User: The target is a type II toxin-antitoxin system HicA family toxin, with this sequence: MSTSEFIEEVKKLGYKVRWSHKNVSKRKTKIQLFPSGKKQPIAWVFTNEMNSMRSLGVDNDLFELLVTYSLTPINQRGVT

The starting binder is an antibody Fv: VH: EVQLVESGGGLVQPGGSLRLSCAASGFTVSDYEMHWVRQAPGKGLEWVAGIEISKGSTYYADSVKGRFTISADTSKNTAYLQMNSLRAEDTAVYYCARLSSEIPHVIAYWGQGTLVTVSS VL: DIQMTQSPSSLSASVGDRVTITCRASQDITYRLAWYQQKPGKAPKLLISWADILDSGVPSRFSGSGSGTDFTLTISSLQPEDFATYYCQQHYTNVRTFGQGTKVEIK

Predicted structure:
Amino acid sequence: MSTSEFIEEVKKLGYKVRWSHKNVSKRKTKIQLFPSGKKQPIAWVFTNEMNSMRSLGVDNDLFELLVTYSLTPINQRGVT
Amino acid sequence: EVQLVESGGGLVQPGGSLRLSCAASGFTVSDYEMHWVRQAPGKGLEWVAGIEISKGSTYYADSVKGRFTISADTSKNTAYLQMNSLRAEDTAVYYCARLSSEIPHVIAYWGQGTLVTVSS
Amino acid sequence: DIQMTQSPSSLSASVGDRVTITCRASQDITYRLAWYQQKPGKAPKLLISWADILDSGVPSRFSGSGSGTDFTLTISSLQPEDFATYYCQQHYTNVRTFGQGTKVEIK
């Protein structure tokens, strides 16, 4: 699953997507996912790390997307 | 620091040829898509061409297909736009551009541009 | 190629006004639309990607919305530094296309 496919599928589920630019220290890029109308993220995933995701009681559809993306080799994510 | 510096613009007659260069620094050109975007005087932006250097894939706007060739020299960390059969309509400032390193498929870095004038 | 049509071509507005610029794609491009700002004599600057993701350092008065074929850039309270031309660009296909631009004049 490429990063573009991940963003598209998460937006289709109704989540807002934001990059954490202020705390992307030391070369880590973090994507935060927000339920519609909420100011706090329910999940995070790192675009440049394997097996690196966090979730706070997400439903199965979002959880499967997070797992699938986090298991995707970095060079297959199609960023840049 | 990402920097893109265009060069090779100038005055050329219709039917002539010109090669633009985009010298890149702060990154390796083979790691990113490189693009050319032009702007005729007083007009809007027009995407011209793109290259995925690692895959050898090239893409062109219909207005330049068959006349322009995008390429790169990885040993010089430089992208090129070869412009043949130039027309008055090709008169523009030509920008070199690169994708974001974080957000997929989005142009985020731009050079200062180089002016190409096609006039008889 | 995907045609991108912006509206209006130009507008004049006062400081503090809410400004809305629209962009229409000739086919469904999902969320793959970017907005750029260009000031005279300068290269374009990325404002928004993927329809509604604000680029780092861009003031929060800028926002984007839409999906499919219809997209909107909104400036909630126009400032003097927002005098510029704004372009939408689809990044759905490898062959990118820009809208024709919208010139925003203060006053």

How does it sit on the target?

Advisor: All structures here are computed, and each change in binding reflects how a structure prediction model scores that variant's interface, with nothing measured. Numbering is sequential along each chain.

The light chain lies across a target helix and a neighboring strand. On the helix, light-chain T30 and R32 engage target E8, light-chain Y31 rests against target K11, and light-chain W50 covers target S4 and I7. Light-chain D52 forms salt bridges with target K11 and K16, while light-chain I53 meets target V17 and W19 on the strand.

The heavy chain contributes mostly through CDR-H3. Heavy-chain E102 hydrogen-bonds to target H21, heavy-chain I103 and P104 lie against target W19, and heavy-chain H105 hydrogen-bonds to target S4.

User: What does light-chain D55->E do?

Advisor: It is level with the starting design by the score, so it is not kept. Neither side chain holds a lasting contact with the target from this CDR-L2 position, and the mutation preserves the charge while adding just one methylene.

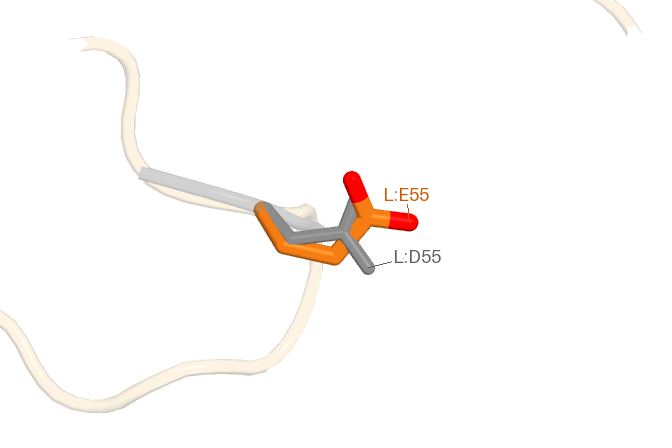
Light-chain D55->E is shown with the old side chain gray and the new one orange; target residues, blue in these close-ups, are too distant to appear here. Here and below, any dashes link polar atoms that lie close in one sampled model; the discussion ignores those that don't recur across predictions.

User: And light-chain T30->I?

Advisor: That mutation is computed to be unfavorable. The threonine in CDR-L1 both touches target E8 and hydrogen-bonds to it, whereas the isoleucine variant cannot be placed reliably. Isoleucine keeps the branched shape but has no hydroxyl, which suggests that the target's carboxylate prefers a polar partner here.

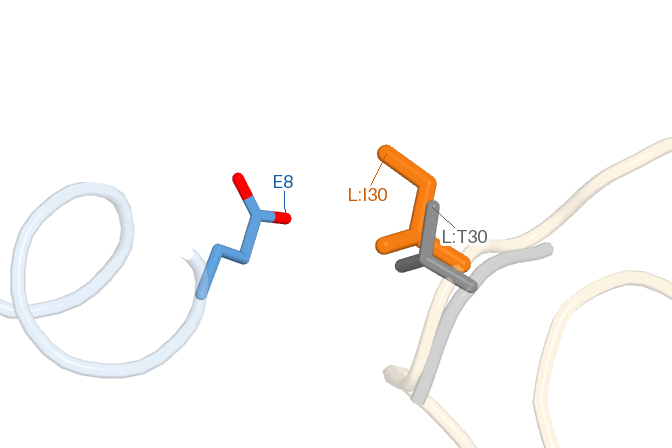
Light-chain T30->I is shown beside target E8.

User: How about light-chain D52->L?

Advisor: It is far inferior by the score, and the starting design remains the running best. The aspartate pairs with target K11 and K16, linking helix and strand. Leucine cannot form those salt bridges, and their loss is a likely cause, although the variant's modelled position is too uncertain to show what replaces them.

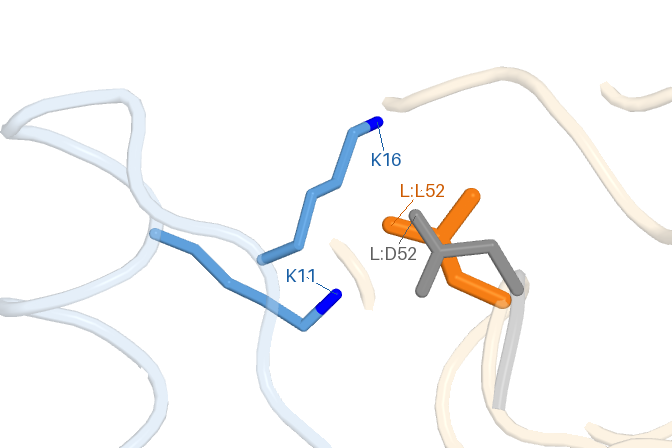
Light-chain D52->L is overlaid on the earlier design's pose, with target K11 and K16.

User: What happens with heavy-chain E52->Q?

Advisor: This variant is superior by the score and becomes the running best. The mutation removes a negative charge from CDR-H2, but neither residue makes a consistent contact with the target. Elsewhere, heavy-chain E102 loses its hydrogen bond to target H21. The contacts do not explain the gain.

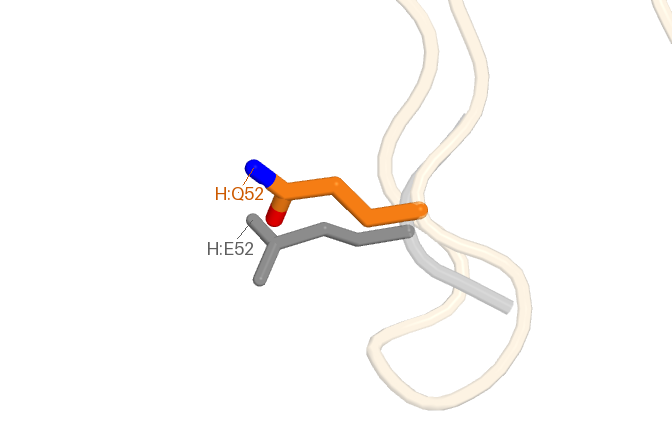
Heavy-chain E52->Q is shown with no target residue near enough to draw.

User: What about light-chain Y31->F?

Advisor: It is computed to be neutral and is not carried forward. Both rings lie against target K11, so the tyrosine hydroxyl appears dispensable. The salt bridge from light-chain D52 to target K16 also drops out, at no evident net cost.

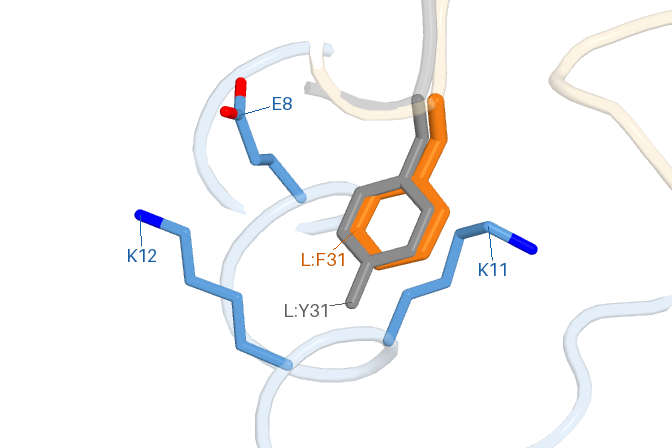
Light-chain Y31->F is shown with target E8, K11 and K12.

User: How does light-chain I53->M fare?

Advisor: By the score, it is far inferior to the running best. Isoleucine sits against target V17 and W19, and with methionine there is no dependable model of the complex. Both side chains are hydrophobic, so the trouble may be methionine's greater length and flexibility.

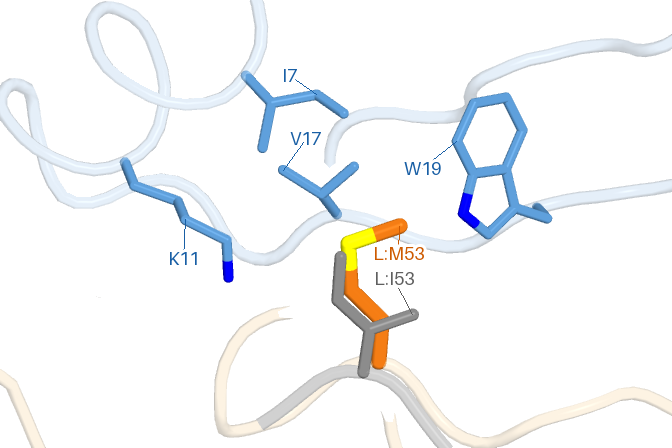
Light-chain I53->M is shown among target I7, K11, V17 and W19.

User: And light-chain I53->R?

Advisor: This is computed to be strongly unfavorable, so isoleucine stays. Its contacts with target V17 and W19 again give way to an uncertain arrangement. Arginine is another long side chain, and it would bring positive charge near target K11 and R18. Crowding and repulsion are both plausible.

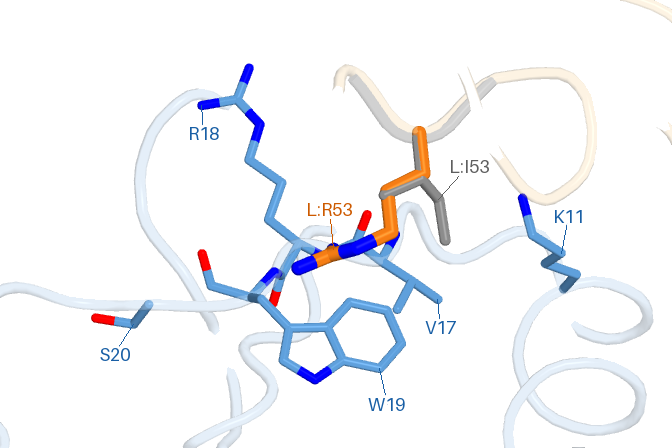
Light-chain I53->R is overlaid on the earlier design's pose, near target K11, V17, R18 and W19.

User: What comes of heavy-chain E102->L/P104->I with light-chain Y31->S/S56->D?

Advisor: The combination is inferior by the score and is dropped. In the running best, heavy-chain E102 touches target H21 and T29, and heavy-chain P104 nestles among target T3, S4, I7 and W19. Light-chain Y31 covers target K11, while light-chain S56 only grazes target H21.

The variant has no trustworthy placement. Losing the proline or the aromatic ring could disturb the fit against the helix, but the four mutations cannot be judged separately.

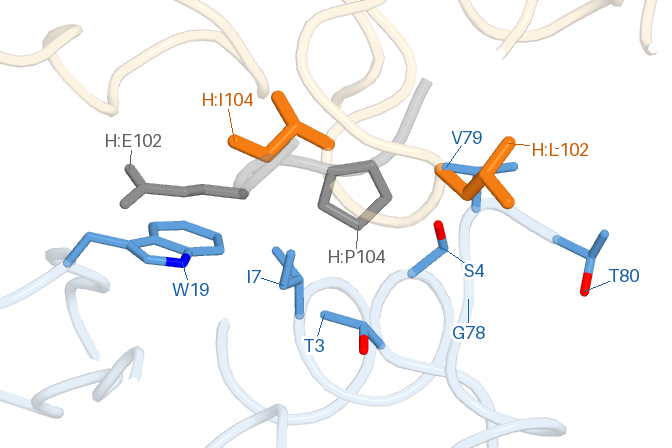
Heavy-chain E102->L/P104->I is overlaid on the earlier design's pose, with target residues including T3, S4, I7 and W19.

User: And heavy-chain S57->A/H105->D with light-chain Y31->F/H91->F?

Advisor: Together they are computed to be favorable, and all four enter the running best. Light-chain F31 keeps the contact with target K11 and also reaches target K12. Heavy-chain H105 hydrogen-bonds to target S4 and the backbone of target T80, whereas its aspartate replacement only brushes target S4 and V79. Heavy-chain position 57 and light-chain position 91 have no stable target contact before or after.

No single mutation can take the credit, and light-chain Y31->F alone is neutral.

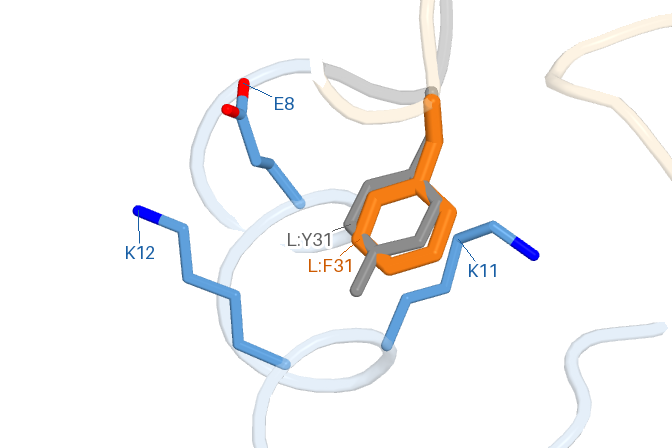
Light-chain Y31->F is shown beside target E8, K11 and K12.

User: What does heavy-chain E33->L do?

Advisor: It is superior by the score and is carried forward. The glutamate in CDR-H1 touches target T80, while leucine has no persistent target contact. Removing an acid near the end of the target chain might relieve an awkward charge interaction, but the contacts alone do not account for the result.

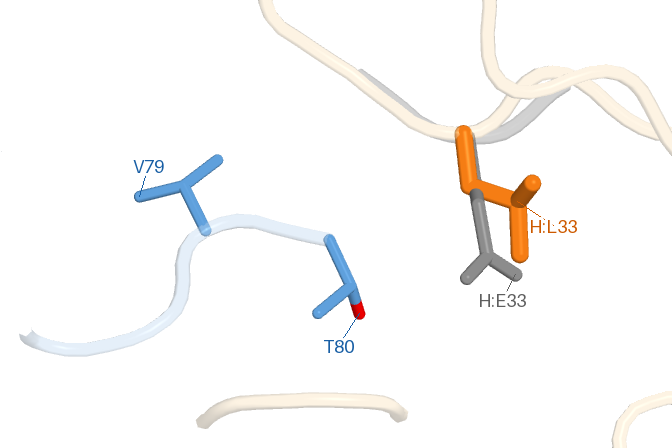
Heavy-chain E33->L is shown with target V79 and T80.

User: And its neighbor, heavy-chain Y32->F?

Advisor: The score is essentially unchanged, so tyrosine stays. Tyrosine skims target V79, and phenylalanine skims target T80. With such marginal contact, the hydroxyl seems to matter little in this design.

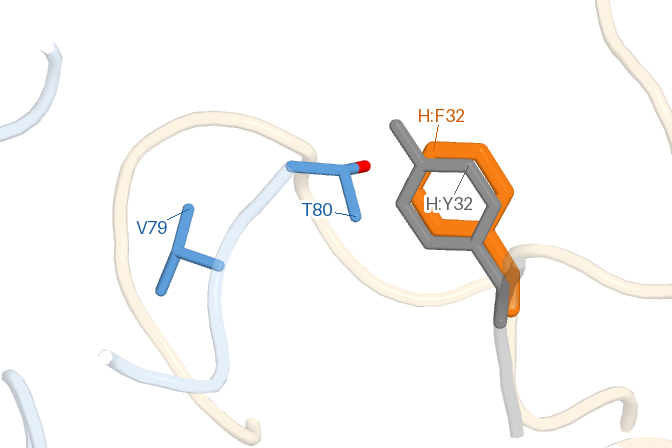
Heavy-chain Y32->F is shown near target V79 and T80.

User: How does heavy-chain L99->N turn out?

Advisor: It is computed to be unfavorable. Leucine has no regular target contact, and asparagine only just reaches target V79. The larger changes lie elsewhere: heavy-chain P104 leaves target T3, S4 and I7 and picks up target V79, while light-chain W50 gains packing against target K11. Leucine may therefore support the CDR-H3 shape that holds the proline on the helix.

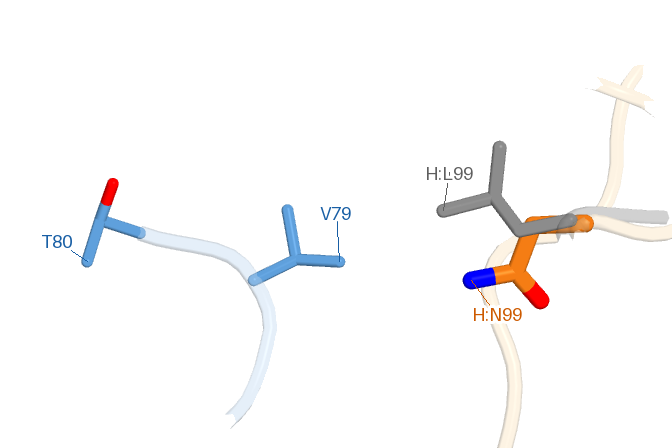
Heavy-chain L99->N is shown with target V79 and T80.

User: What about heavy-chain P104->N/D105->Y with light-chain F31->G/D52->E?

Advisor: That variant is far inferior by the score. All four original residues contact the target in the running best. Heavy-chain P104 fits against target T3, S4, I7 and W19, and heavy-chain D105 now hydrogen-bonds to target S4. Light-chain F31 lies along target K11 and K12, and light-chain D52 forms a salt bridge with target K11.

With all four replaced, the prediction settles on no reliable arrangement. Much of the contact with the helix is probably disrupted, though each mutation's share is unknown.

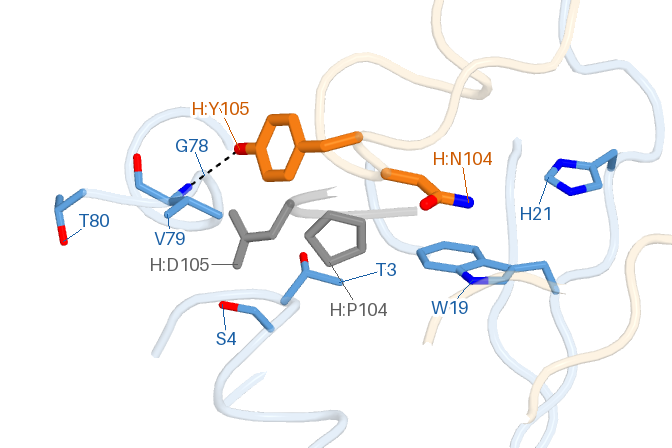
Heavy-chain P104->N/D105->Y is shown with target residues including T3, S4, W19 and H21.

User: And light-chain F31->K?

Advisor: The mutation is computed to be strongly unfavorable. Phenylalanine offers a flat, nonpolar face to target K11 and K12, whose side chains are hydrocarbon for most of their length. Lysine removes that face and puts a positive charge beside two others. Either effect could hurt, but the variant's geometry is too uncertain to say.

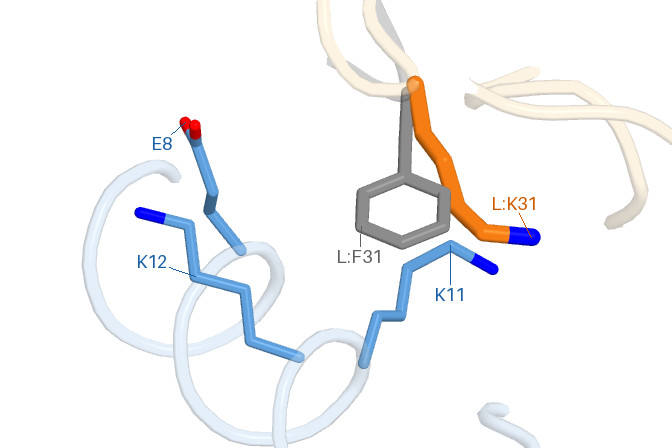
Light-chain F31->K is overlaid on the earlier design's pose, with target E8, K11 and K12.

User: What does heavy-chain P104->L do?

Advisor: By the score it is far inferior. Proline contacts target T3, S4, I7 and W19, while the leucine variant lacks a well-defined placement. Proline is compact and restricts the backbone, so it probably supplies both fit and loop shape. That reading also agrees with the combinations containing isoleucine or asparagine here.

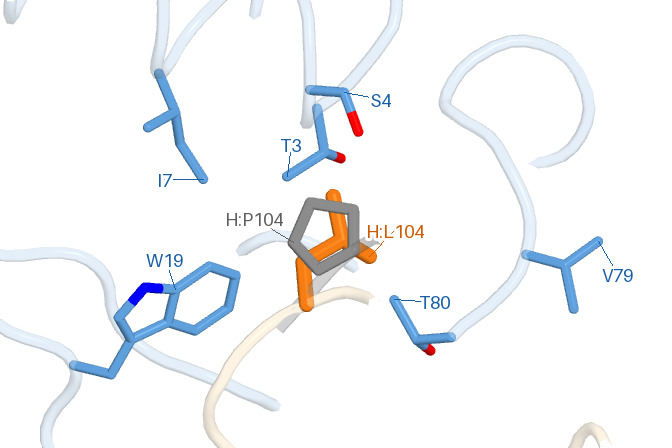
Heavy-chain P104->L is shown with target residues including T3, S4, I7 and W19.

User: How about light-chain D52->E alone?

Advisor: It is inferior by the score, so aspartate stays. In the running best, aspartate forms a salt bridge with target K11. Glutamate pairs with both target K11 and K16 and hydrogen-bonds to the backbone of target V17, while heavy-chain Y32 and L99 gain contact with target T80.

These added contacts do not explain the decline. The longer side chain may carry a cost in flexibility or strain, and more contacts need not mean better predicted binding.

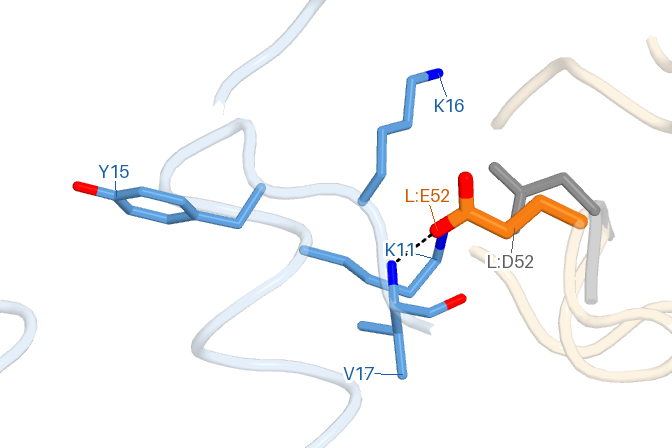
Light-chain D52->E is shown with target K11, Y15, K16 and V17.

User: And light-chain W50->E?

Advisor: This one is computed to be strongly unfavorable. Tryptophan spreads over target S4, I7 and E8, and its backbone hydrogen-bonds to target K11. The glutamate variant cannot be positioned with confidence. It probably suffers from losing that broad surface and from placing an acid close to target E8.

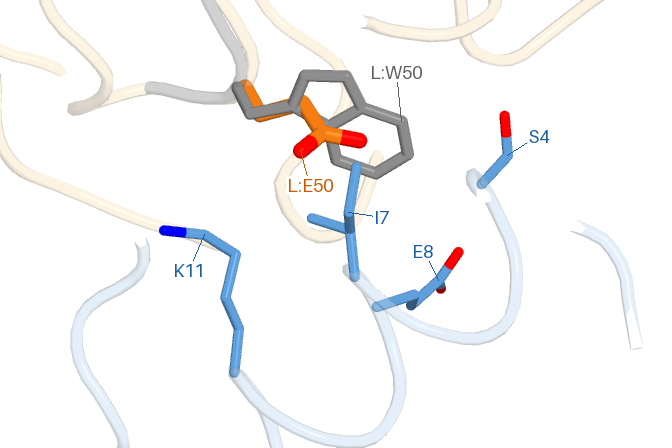
Light-chain W50->E is overlaid on the earlier design's pose, with target S4, I7, E8 and K11.

User: What happens with heavy-chain E102->S/I103->P and light-chain I53->D?

Advisor: The variant is superior by the score and becomes the running best. Heavy-chain E102 touches target V24 and hydrogen-bonds through its backbone to target W19. The serine replacing it rests on target W19 and hydrogen-bonds to the backbone of target H21 and N23. Heavy-chain P103 keeps the isoleucine's contact with target W19 and adds target K22. Light-chain D53 trades packing against target V17 and W19 for salt bridges with target R18 and K22.

Nearby, heavy-chain S100 and Y109 gain hydrogen bonds to target N23, and light-chain S56 loses contact with target H21. A short acid at light-chain position 53 plausibly suits this basic patch in a way that methionine and arginine do not, but the gain belongs to the three mutations together.

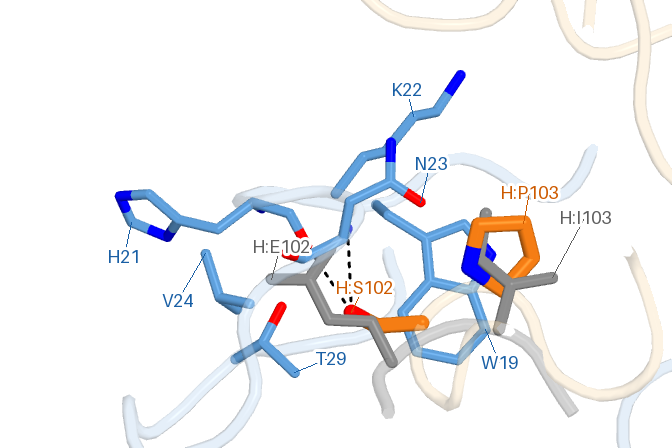
Heavy-chain E102->S/I103->P is shown with target W19, H21, K22, N23, V24 and T29.

User: Which design is best overall, and what does this target want from a binder?

Advisor: That last variant is the best, and it is far superior to the start by the score: VH: EVQLVESGGGLVQPGGSLRLSCAASGFTVSDYLMHWVRQAPGKGLEWVAGIQISKGATYYADSVKGRFTISADTSKNTAYLQMNSLRAEDTAVYYCARLSSSPPDVIAYWGQGTLVTVSS VL: DIQMTQSPSSLSASVGDRVTITCRASQDITFRLAWYQQKPGKAPKLLISWADDLDSGVPSRFSGSGSGTDFTLTISSLQPEDFATYYCQQFYTNVRTFGQGTKVEIK

It carries heavy-chain E33->L/E52->Q/S57->A/E102->S/I103->P/H105->D and light-chain Y31->F/I53->D/H91->F, and its interface is predicted with confidence.

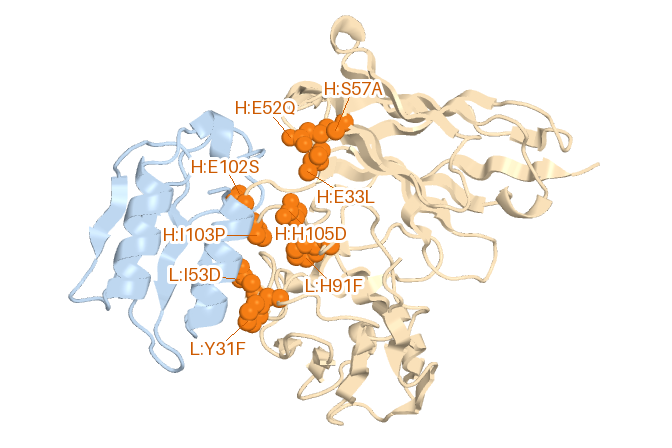
The final complex is shown with the target pale blue, the binder pale orange and the side chains that differ from the start as orange spheres.

Along the target helix, the predictions favor close-fitting rings: heavy-chain P104 against target T3, S4, I7 and W19, light-chain W50 across the helix face, and an aromatic residue at light-chain position 31 over target K11. Target E8 takes polar partners in light-chain T30 and R32.

For the basic patch of target K11, K16, R18 and K22, they favor short acids at light-chain positions 52 and 53. The evidence for the second comes only alongside heavy-chain S102 and P103, which meet target W19 and the loop after it.

They disfavor positive charge at light-chain positions 31 and 53, longer side chains at light-chain positions 52 and 53, and nonpolar replacements for light-chain T30 or D52. They also favor leaving light-chain W50 and heavy-chain P104 intact, along with heavy-chain L99, which appears to support the interface from behind.